Engineer: The target is a DUF2132 domain-containing protein from Pseudomonadota: MSAPQPKNPTHGVTLEQMLNQLVGHYGWPELGRRIQIRCFNHDPSVKSSLAFLRRTPWARQQVEDLFVALKTRPQTPAGSGVDSRPRLFAKKSS

The starting minibinder is: SPSLEELLVYNALDLLLEMMGIEEPSDEQVERIAEVLRRHPKMEEAVKRAEGLSPKDMQKVVKELAKDAMLEVVKAVKEVLAEEQ

Co-folded model of the target and the binder:
């Protein structure tokens, strides 16, 4: 790797930090639907989830994959998702 | 992404550790529990039941598998503890 290109958005990010961000974005219920981990659906907490993730490589990978998807998307925040056209006169329809 | 079997193994393992009050299992305990679950007579049936289930219904299969395997898992944990002495 030649430069500090963003080879992996998880570089320098702890598993705890990734989980905190995912919970903040999706919430526990949606996160539990996306990743079938018992601890996301039963008394969820970052601490208990980290314990499970540390011993469960496939679950850790799913969390990392979801985190990468969150960080590399053009951005799903509603802030830009609906407006793709100039606001000249096109906005007068509704 | 994990196979359905691996999903069931680790979710049932998590539940079993909770039921036994083990917060920080050793690596050997985790591996032994996972092995017991993978080879459990009910695992094949559990995998078939888990196909296509919603996350909520999946938790039912996990709970039943954990209960079915509890005695064998307890034995395995005790064996590991004896070996660690």
């Amino acid at each position: 790797m030649s430069a500090p290109q963003p080879k992996n958005p998880t570089h320098g990010v702890t598993l705890e930090q990734m989980l905190n961000q995912l919970v903040g974005h999706y919430g526990w219920p949606e996160l539990g639907r996306r990743i079938q981990i018992r601890c996301f659906n039963h008394d969820p907490s970052v601490k208990s989830s980290l314990a499970f993730l540390r011993r469960t490589p496939w679950a850790r990978q799913q969390v990392e994959d979801l985190f990468v998807a969150l960080k590399t998307r053009p951005q799903t925040p509603a802030g830009s998702g609906v407006d793709s056209r100039p606001r000249l006169f096109a906005k007068k329809s509704s | 992404s994990p196979s359905l079997e691996e999903l069931l193994v680790y979710n049932a393992l998590d539940l079993l550790l909770e039921m036994m009050g083990i917060e920080e299992p050793s690596d050997e305990q985790v591996e032994r529990i996972a092995e017991v679950l993978r080879r459990h007579p009910k695992m094949e049936e559990a995998v078939k039941r888990a196909e296509g289930l919603s996350p909520k219904d999946m938790q039912k299969v996990v709970k039943e598998l954990a209960k079915d395997a509890m005695l064998e898992v307890v034995k395995a944990v005790k064996e590991v503890l004896a070996e660690e002495q």

Analyst: All structures and outcomes here come from computation, not experiment.

Engineer: Is the binder predicted to bind better with Tyr10→Ile, in its first helix?

Analyst: No, worse. The change trades an aromatic ring for a branched aliphatic side chain, but neither version has a reliable pose, so contacts cannot explain the drop.

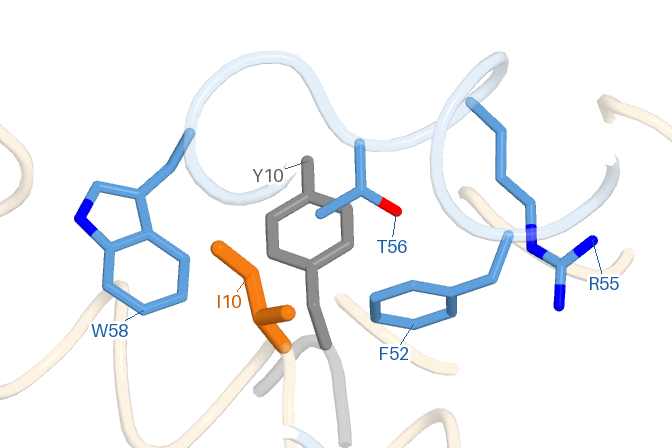
Tyr10→Ile near target Phe52, Arg55, Thr56 and Trp58, with the old side chain gray, the new one orange and target residues blue. Each close-up shows one of several predicted models, with close polar atoms joined by dashes; some don't hold up in repeat predictions, and the text doesn't count them.

Engineer: If Lys56→Met were made in helix 4, would predicted binding suffer?

Analyst: No, it would hold about steady. Removing this positive charge leaves the binder's placement just as uncertain.

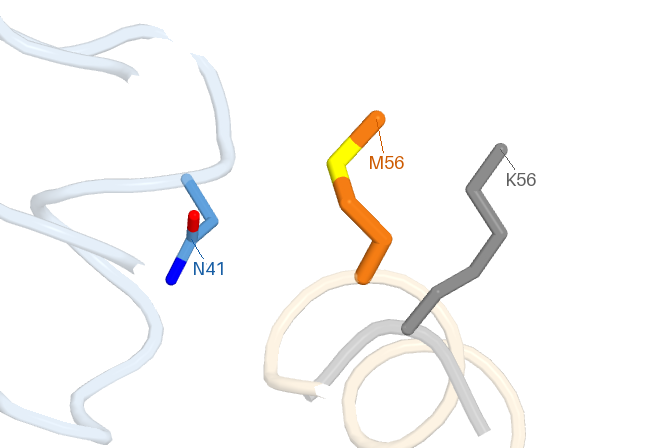
Lys56→Met with target Asn41.

Engineer: Could Pro55→Tyr, next door, boost the modelled affinity?

Analyst: No, it likely reduces it. A large aromatic replaces a rigid ring, but with no trustworthy pose before or after, the cause is unclear.

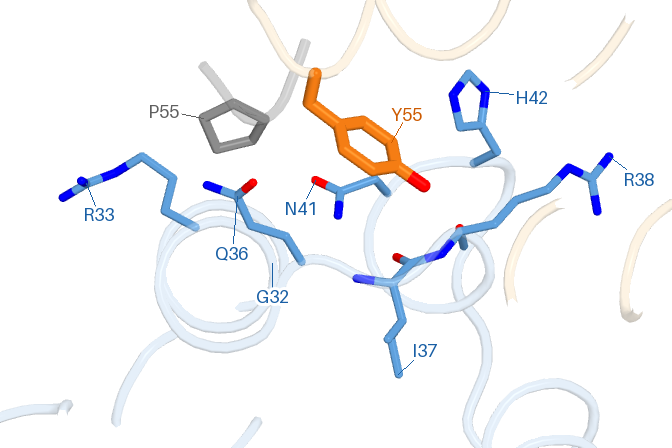
Pro55→Tyr with target Gln36, Ile37 and Arg38.

Engineer: In the model, does Leu15→Met in helix 1 tighten or loosen the complex?

Analyst: Neither, to any real degree. Methionine is more flexible but similarly bulky, and the binder still finds no definite position.

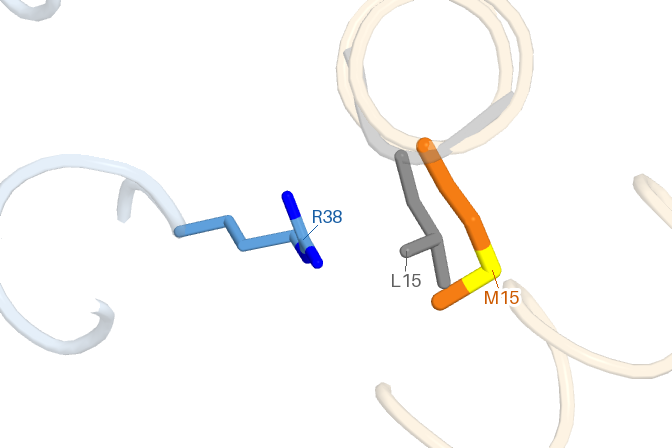
Leu15→Met with target Arg38.

Engineer: Do Glu18→Arg in helix 1 and Pro55→Arg together improve predicted binding?

Analyst: No, they worsen it. The pair makes the binder more positive, but the pose remains unresolved and neither change can be blamed separately. The starting design is still the current lead.

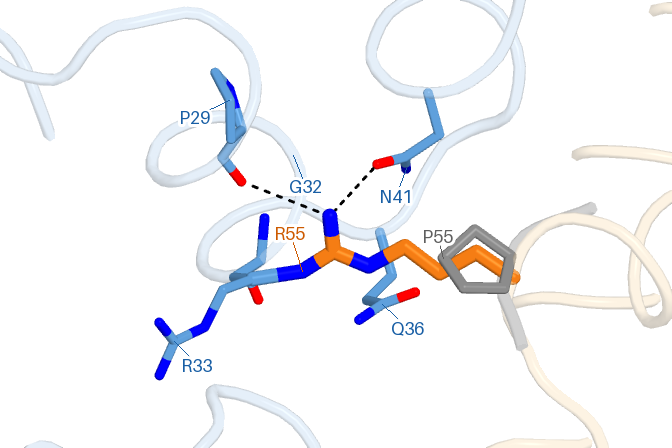
Pro55→Arg with target Arg33, Gln36 and Asn41, the old binder overlaid on the new pose.

Engineer: Would Leu15→Ala hurt binding in the model?

Analyst: No, binding would actually improve, and this becomes the current lead. A credible pose now appears, with binder Ala15 against target Arg38. Leucine and methionine were probably too large to let helix 1 settle beside that arginine.

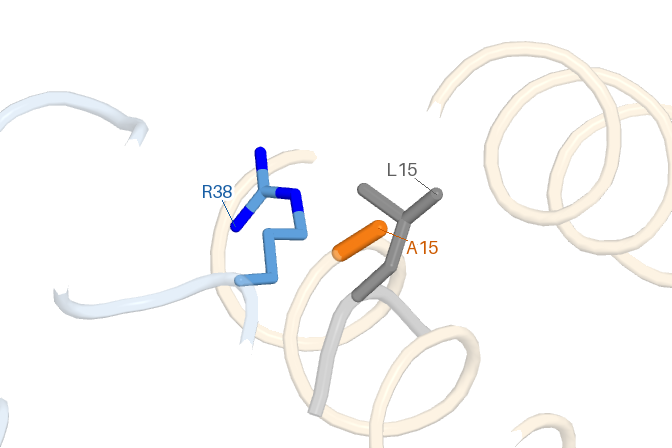
Leu15→Ala with target Arg38.

Engineer: Could Leu13→His, on the same helix, raise the predicted affinity?

Analyst: No, it likely lowers it sharply. Binder Leu13 only grazes target Arg55, yet with histidine the pose becomes unreliable. So light a contact hardly explains the loss; the polar ring may disturb the binder's own packing.

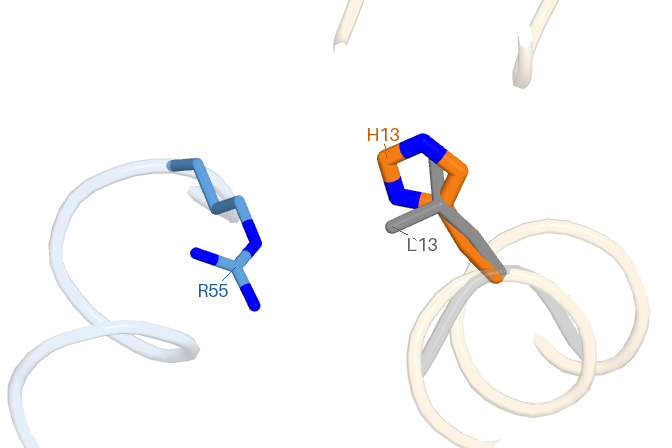
Leu13→His overlaid on the earlier pose, with target Arg55.

Engineer: Does Glu18→Thr tighten or loosen the modelled complex?

Analyst: It loosens it. Binder Glu18 forms a salt bridge with target Arg38 while lying near the like charge of target Asp43. Short, neutral threonine leaves no dependable pose, suggesting the attraction outweighs the repulsion.

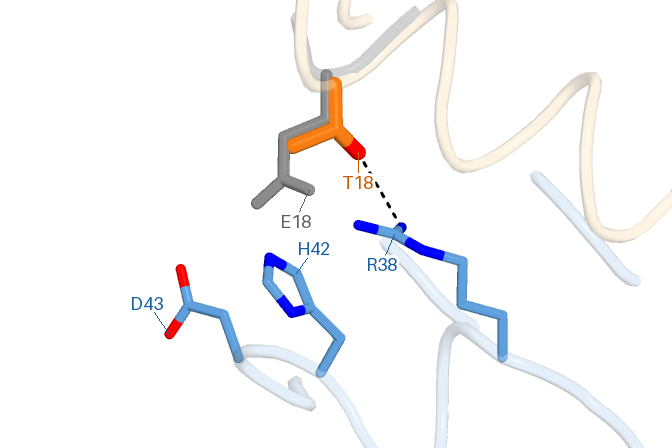
Glu18→Thr with target Arg38, His42 and Asp43.

Engineer: Is predicted binding better with Asp14→Tyr and Leu17→Trp, both in helix 1?

Analyst: No, far worse, and the placement turns uncertain. Binder Asp14 makes salt bridges to target Arg38 and Arg55 and rests against target Phe52, while binder Leu17 leans on that same Arg55. Lost charge, crowding by the aromatics, or both could be responsible.

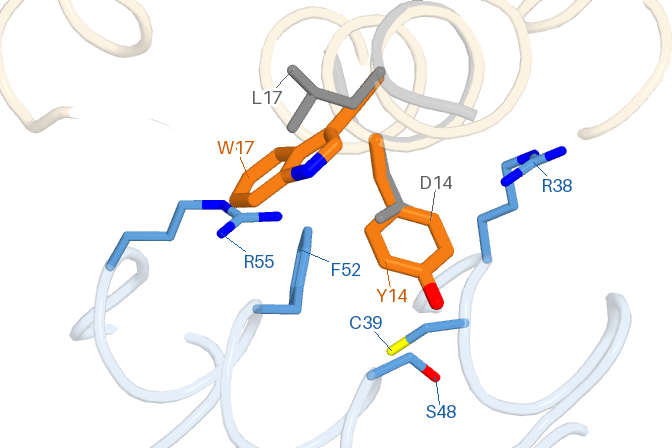
Asp14→Tyr and Leu17→Trp overlaid on the earlier pose, with target Arg38, Phe52 and Arg55.

Engineer: If Leu7→Tyr were made early in helix 1, would modelled binding suffer?

Analyst: No, it would improve, so Tyr7 joins Ala15 in the current lead. Leucine only brushes target Gln36 and Trp58. Tyrosine packs against both, adds target Ile37 and hydrogen-bonds to the Gln36 backbone. Its longer reach and polar tip seem to suit this partly hydrophobic patch.

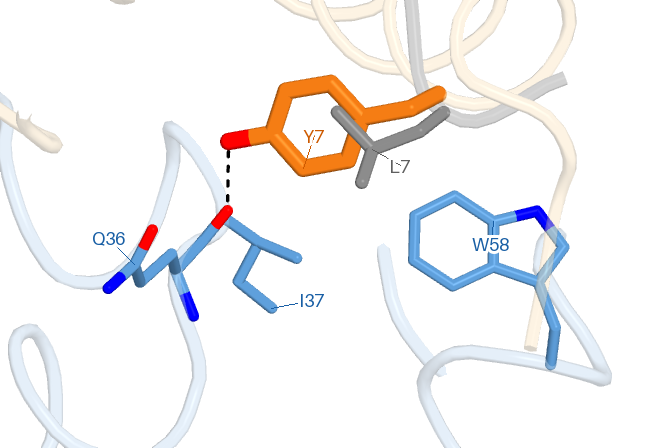
Leu7→Tyr with target Gln36, Ile37 and Trp58.

Engineer: Could Asn11→Gln, one turn along, boost predicted binding?

Analyst: No, it likely reduces it greatly. Binder Asn11 lies against target Arg38 and hydrogen-bonds to its backbone. Glutamine keeps the amide, but the pose is no longer dependable, perhaps because the extra carbon pushes that amide out of position.

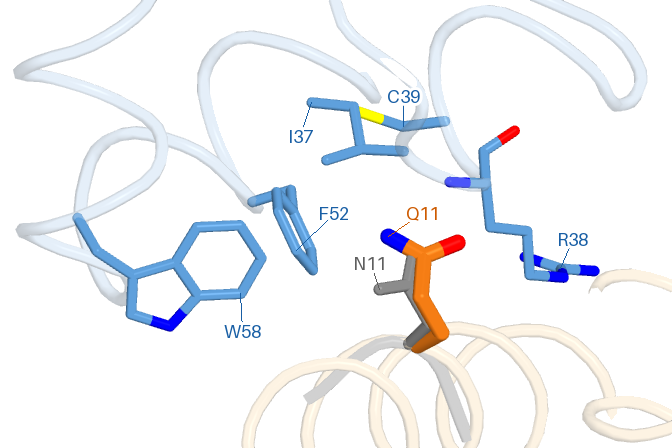
Asn11→Gln overlaid on the earlier pose, with target Ile37, Arg38 and Cys39.

Engineer: In the model, does Ala15→Gly tighten or loosen the complex?

Analyst: Neither; it is essentially unchanged, and the current lead keeps alanine. Contact with target Arg38 fades to a light touch, so smallness seems to matter more here than the methyl group's packing.

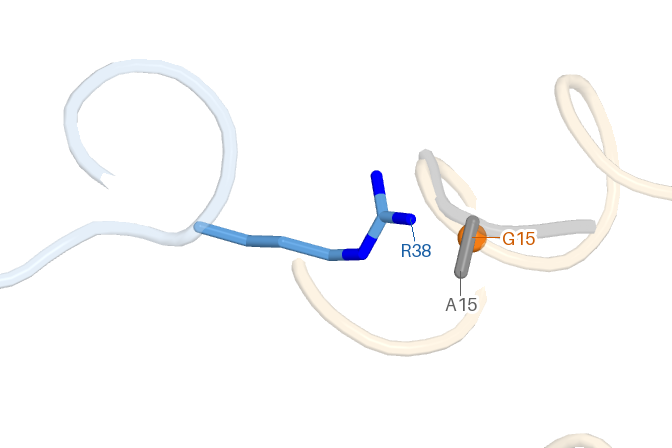
Ala15→Gly with target Arg38.

Engineer: Is the binder expected to bind better with Ala15→Phe?

Analyst: No, much worse. The well-defined pose with alanine against target Arg38 is lost. Leucine, methionine and phenylalanine all leave the binder unplaced, whereas alanine and glycine fit, which points to a tight space.

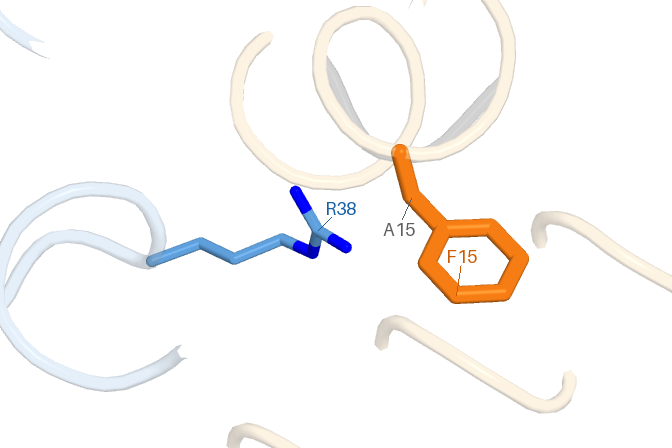
Ala15→Phe overlaid on the earlier pose, with target Arg38.

Engineer: Would predicted binding suffer with Tyr7→Phe and Asp14→Asn together?

Analyst: Yes, severely, and no reliable pose remains. Phenylalanine lacks the hydroxyl for bonding to the target's Gln36 backbone, and asparagine lacks the charge for salt bridges with target Arg38 and Arg55. The binder held a pose with Leu7, so I suspect the lost charge more, but neither change is isolated.

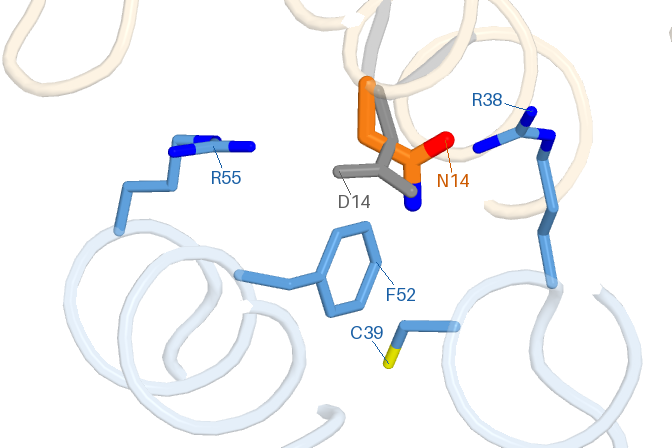
Asp14→Asn overlaid on the earlier pose, with target Arg38, Phe52 and Arg55.

Engineer: Could Glu28→Leu in helix 2, with Lys63→Glu in helix 4, boost the computed affinity?

Analyst: Yes, it likely boosts it greatly, and both enter the current lead. Binder Lys63 has no consistent target contact, whereas Glu63 forms a salt bridge with target Arg38. Binder position 28 makes no lasting contact either way. The charge reversal is the more plausible cause, though an indirect contribution from Leu28 remains possible.

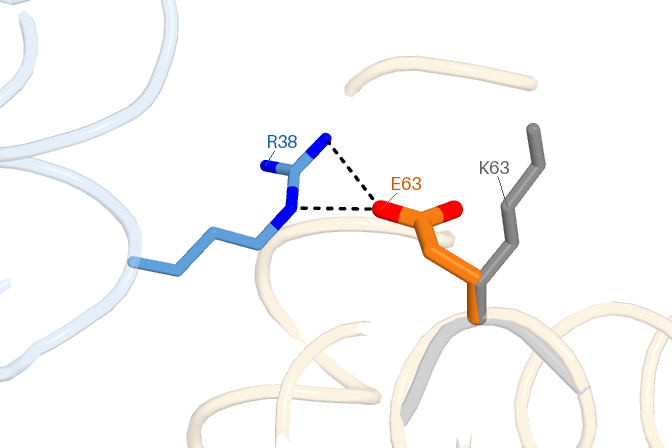
Lys63→Glu with target Arg38, the old binder overlaid on the new pose.

Engineer: Does Gln59→Asp, also in helix 4, tighten or loosen the predicted complex?

Analyst: It loosens it. Binder Gln59 rests on target Arg38, while the shorter aspartate only skims target His42. It forms no salt bridge, so it apparently gives up packing for little return.

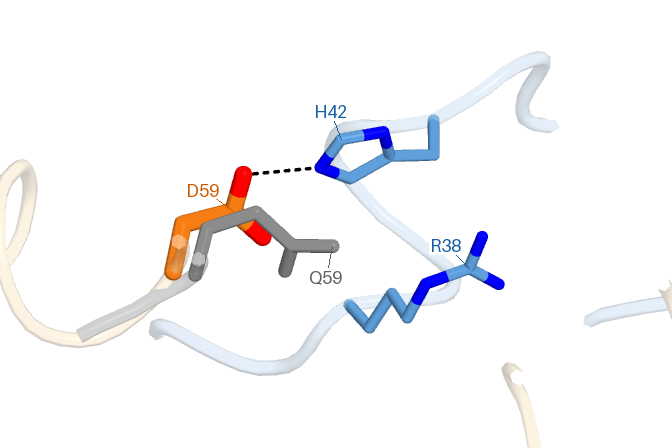
Gln59→Asp with target Arg38 and His42.

Engineer: Is modelled binding better with Ser1→Leu, at the binder's N-terminus?

Analyst: No, worse. Serine's faint contacts with target Phe89 and Ala90 give way to an equally faint one with target Gln62. Binder Gln59 also loses its packing against target Arg38, hinting at a shift elsewhere in the interface.

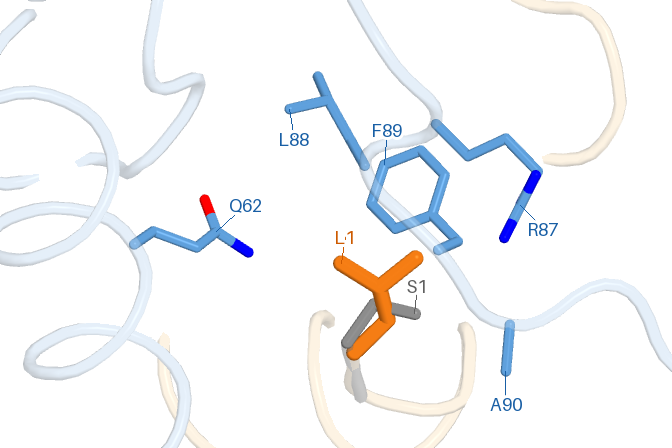
Ser1→Leu with target Gln62, Phe89 and Ala90.

Engineer: If Gln59→Phe were made, would predicted binding suffer?

Analyst: No, it would improve, making this the current lead. Phenylalanine keeps glutamine's contact with target Arg38 and adds target Gln36, Ile37 and Asn41. Together with the aspartate result, this suggests the spot rewards broad packing over another charge.

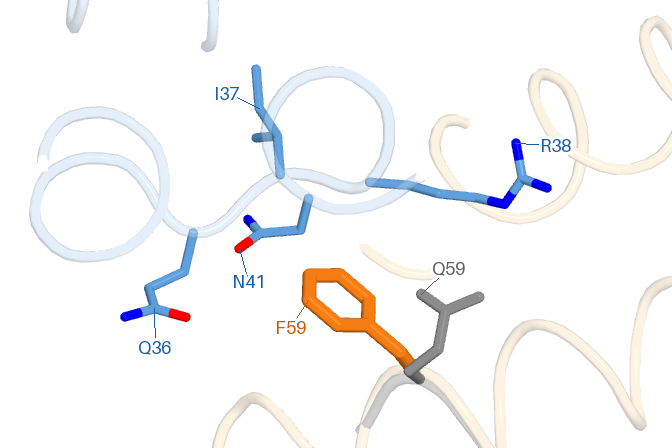
Gln59→Phe with target Gln36, Ile37, Arg38 and Asn41.

Engineer: Which design is best overall?

Analyst: That one, carrying Leu7→Tyr, Leu15→Ala, Glu28→Leu, Gln59→Phe and Lys63→Glu. It has a confidently modelled interface and is predicted to bind far better than the start. Its sequence is: SPSLEEYLVYNALDALLEMMGIEEPSDLQVERIAEVLRRHPKMEEAVKRAEGLSPKDMFKVVEELAKDAMLEVVKAVKEVLAEEQ

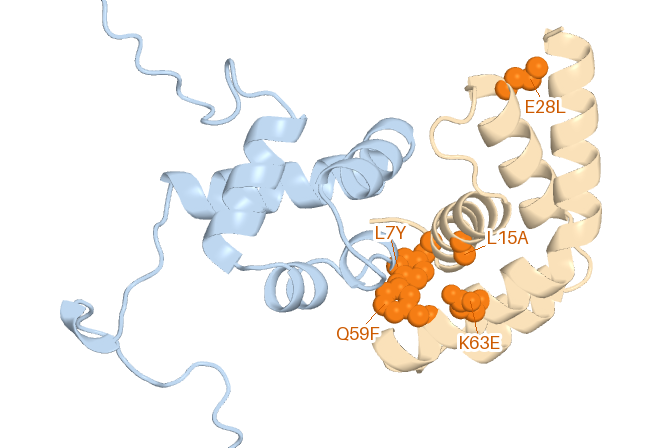
The final complex, with the target pale blue, the binder pale orange and the side chains that differ from the start as orange spheres.

Engineer: What does this target want from a binder?

Analyst: The predictions favor surrounding target Arg38 from helices 1 and 4. Binder Asp14, Glu18 and Glu63 supply negative charges, with Asp14 also reaching target Arg55. Binder position 11 suits asparagine's short amide for bonding to the Arg38 backbone, and position 15 needs alanine or glycine.

They also favor aromatics around target Gln36: binder Tyr7, which bonds to its backbone and packs against target Trp58, and binder Phe59, which covers the neighboring residues. In support, binder Tyr10 meets target Phe52 and Thr56, binder Leu13 meets target Arg55, and binder Glu23 pairs with target Lys47, though that salt bridge is untested.

On the binder, the predictions argue against bulk at 15, a longer amide at 11, histidine at 13, aspartate at 59, leucine at 1, and removing the acids that face the target's arginines.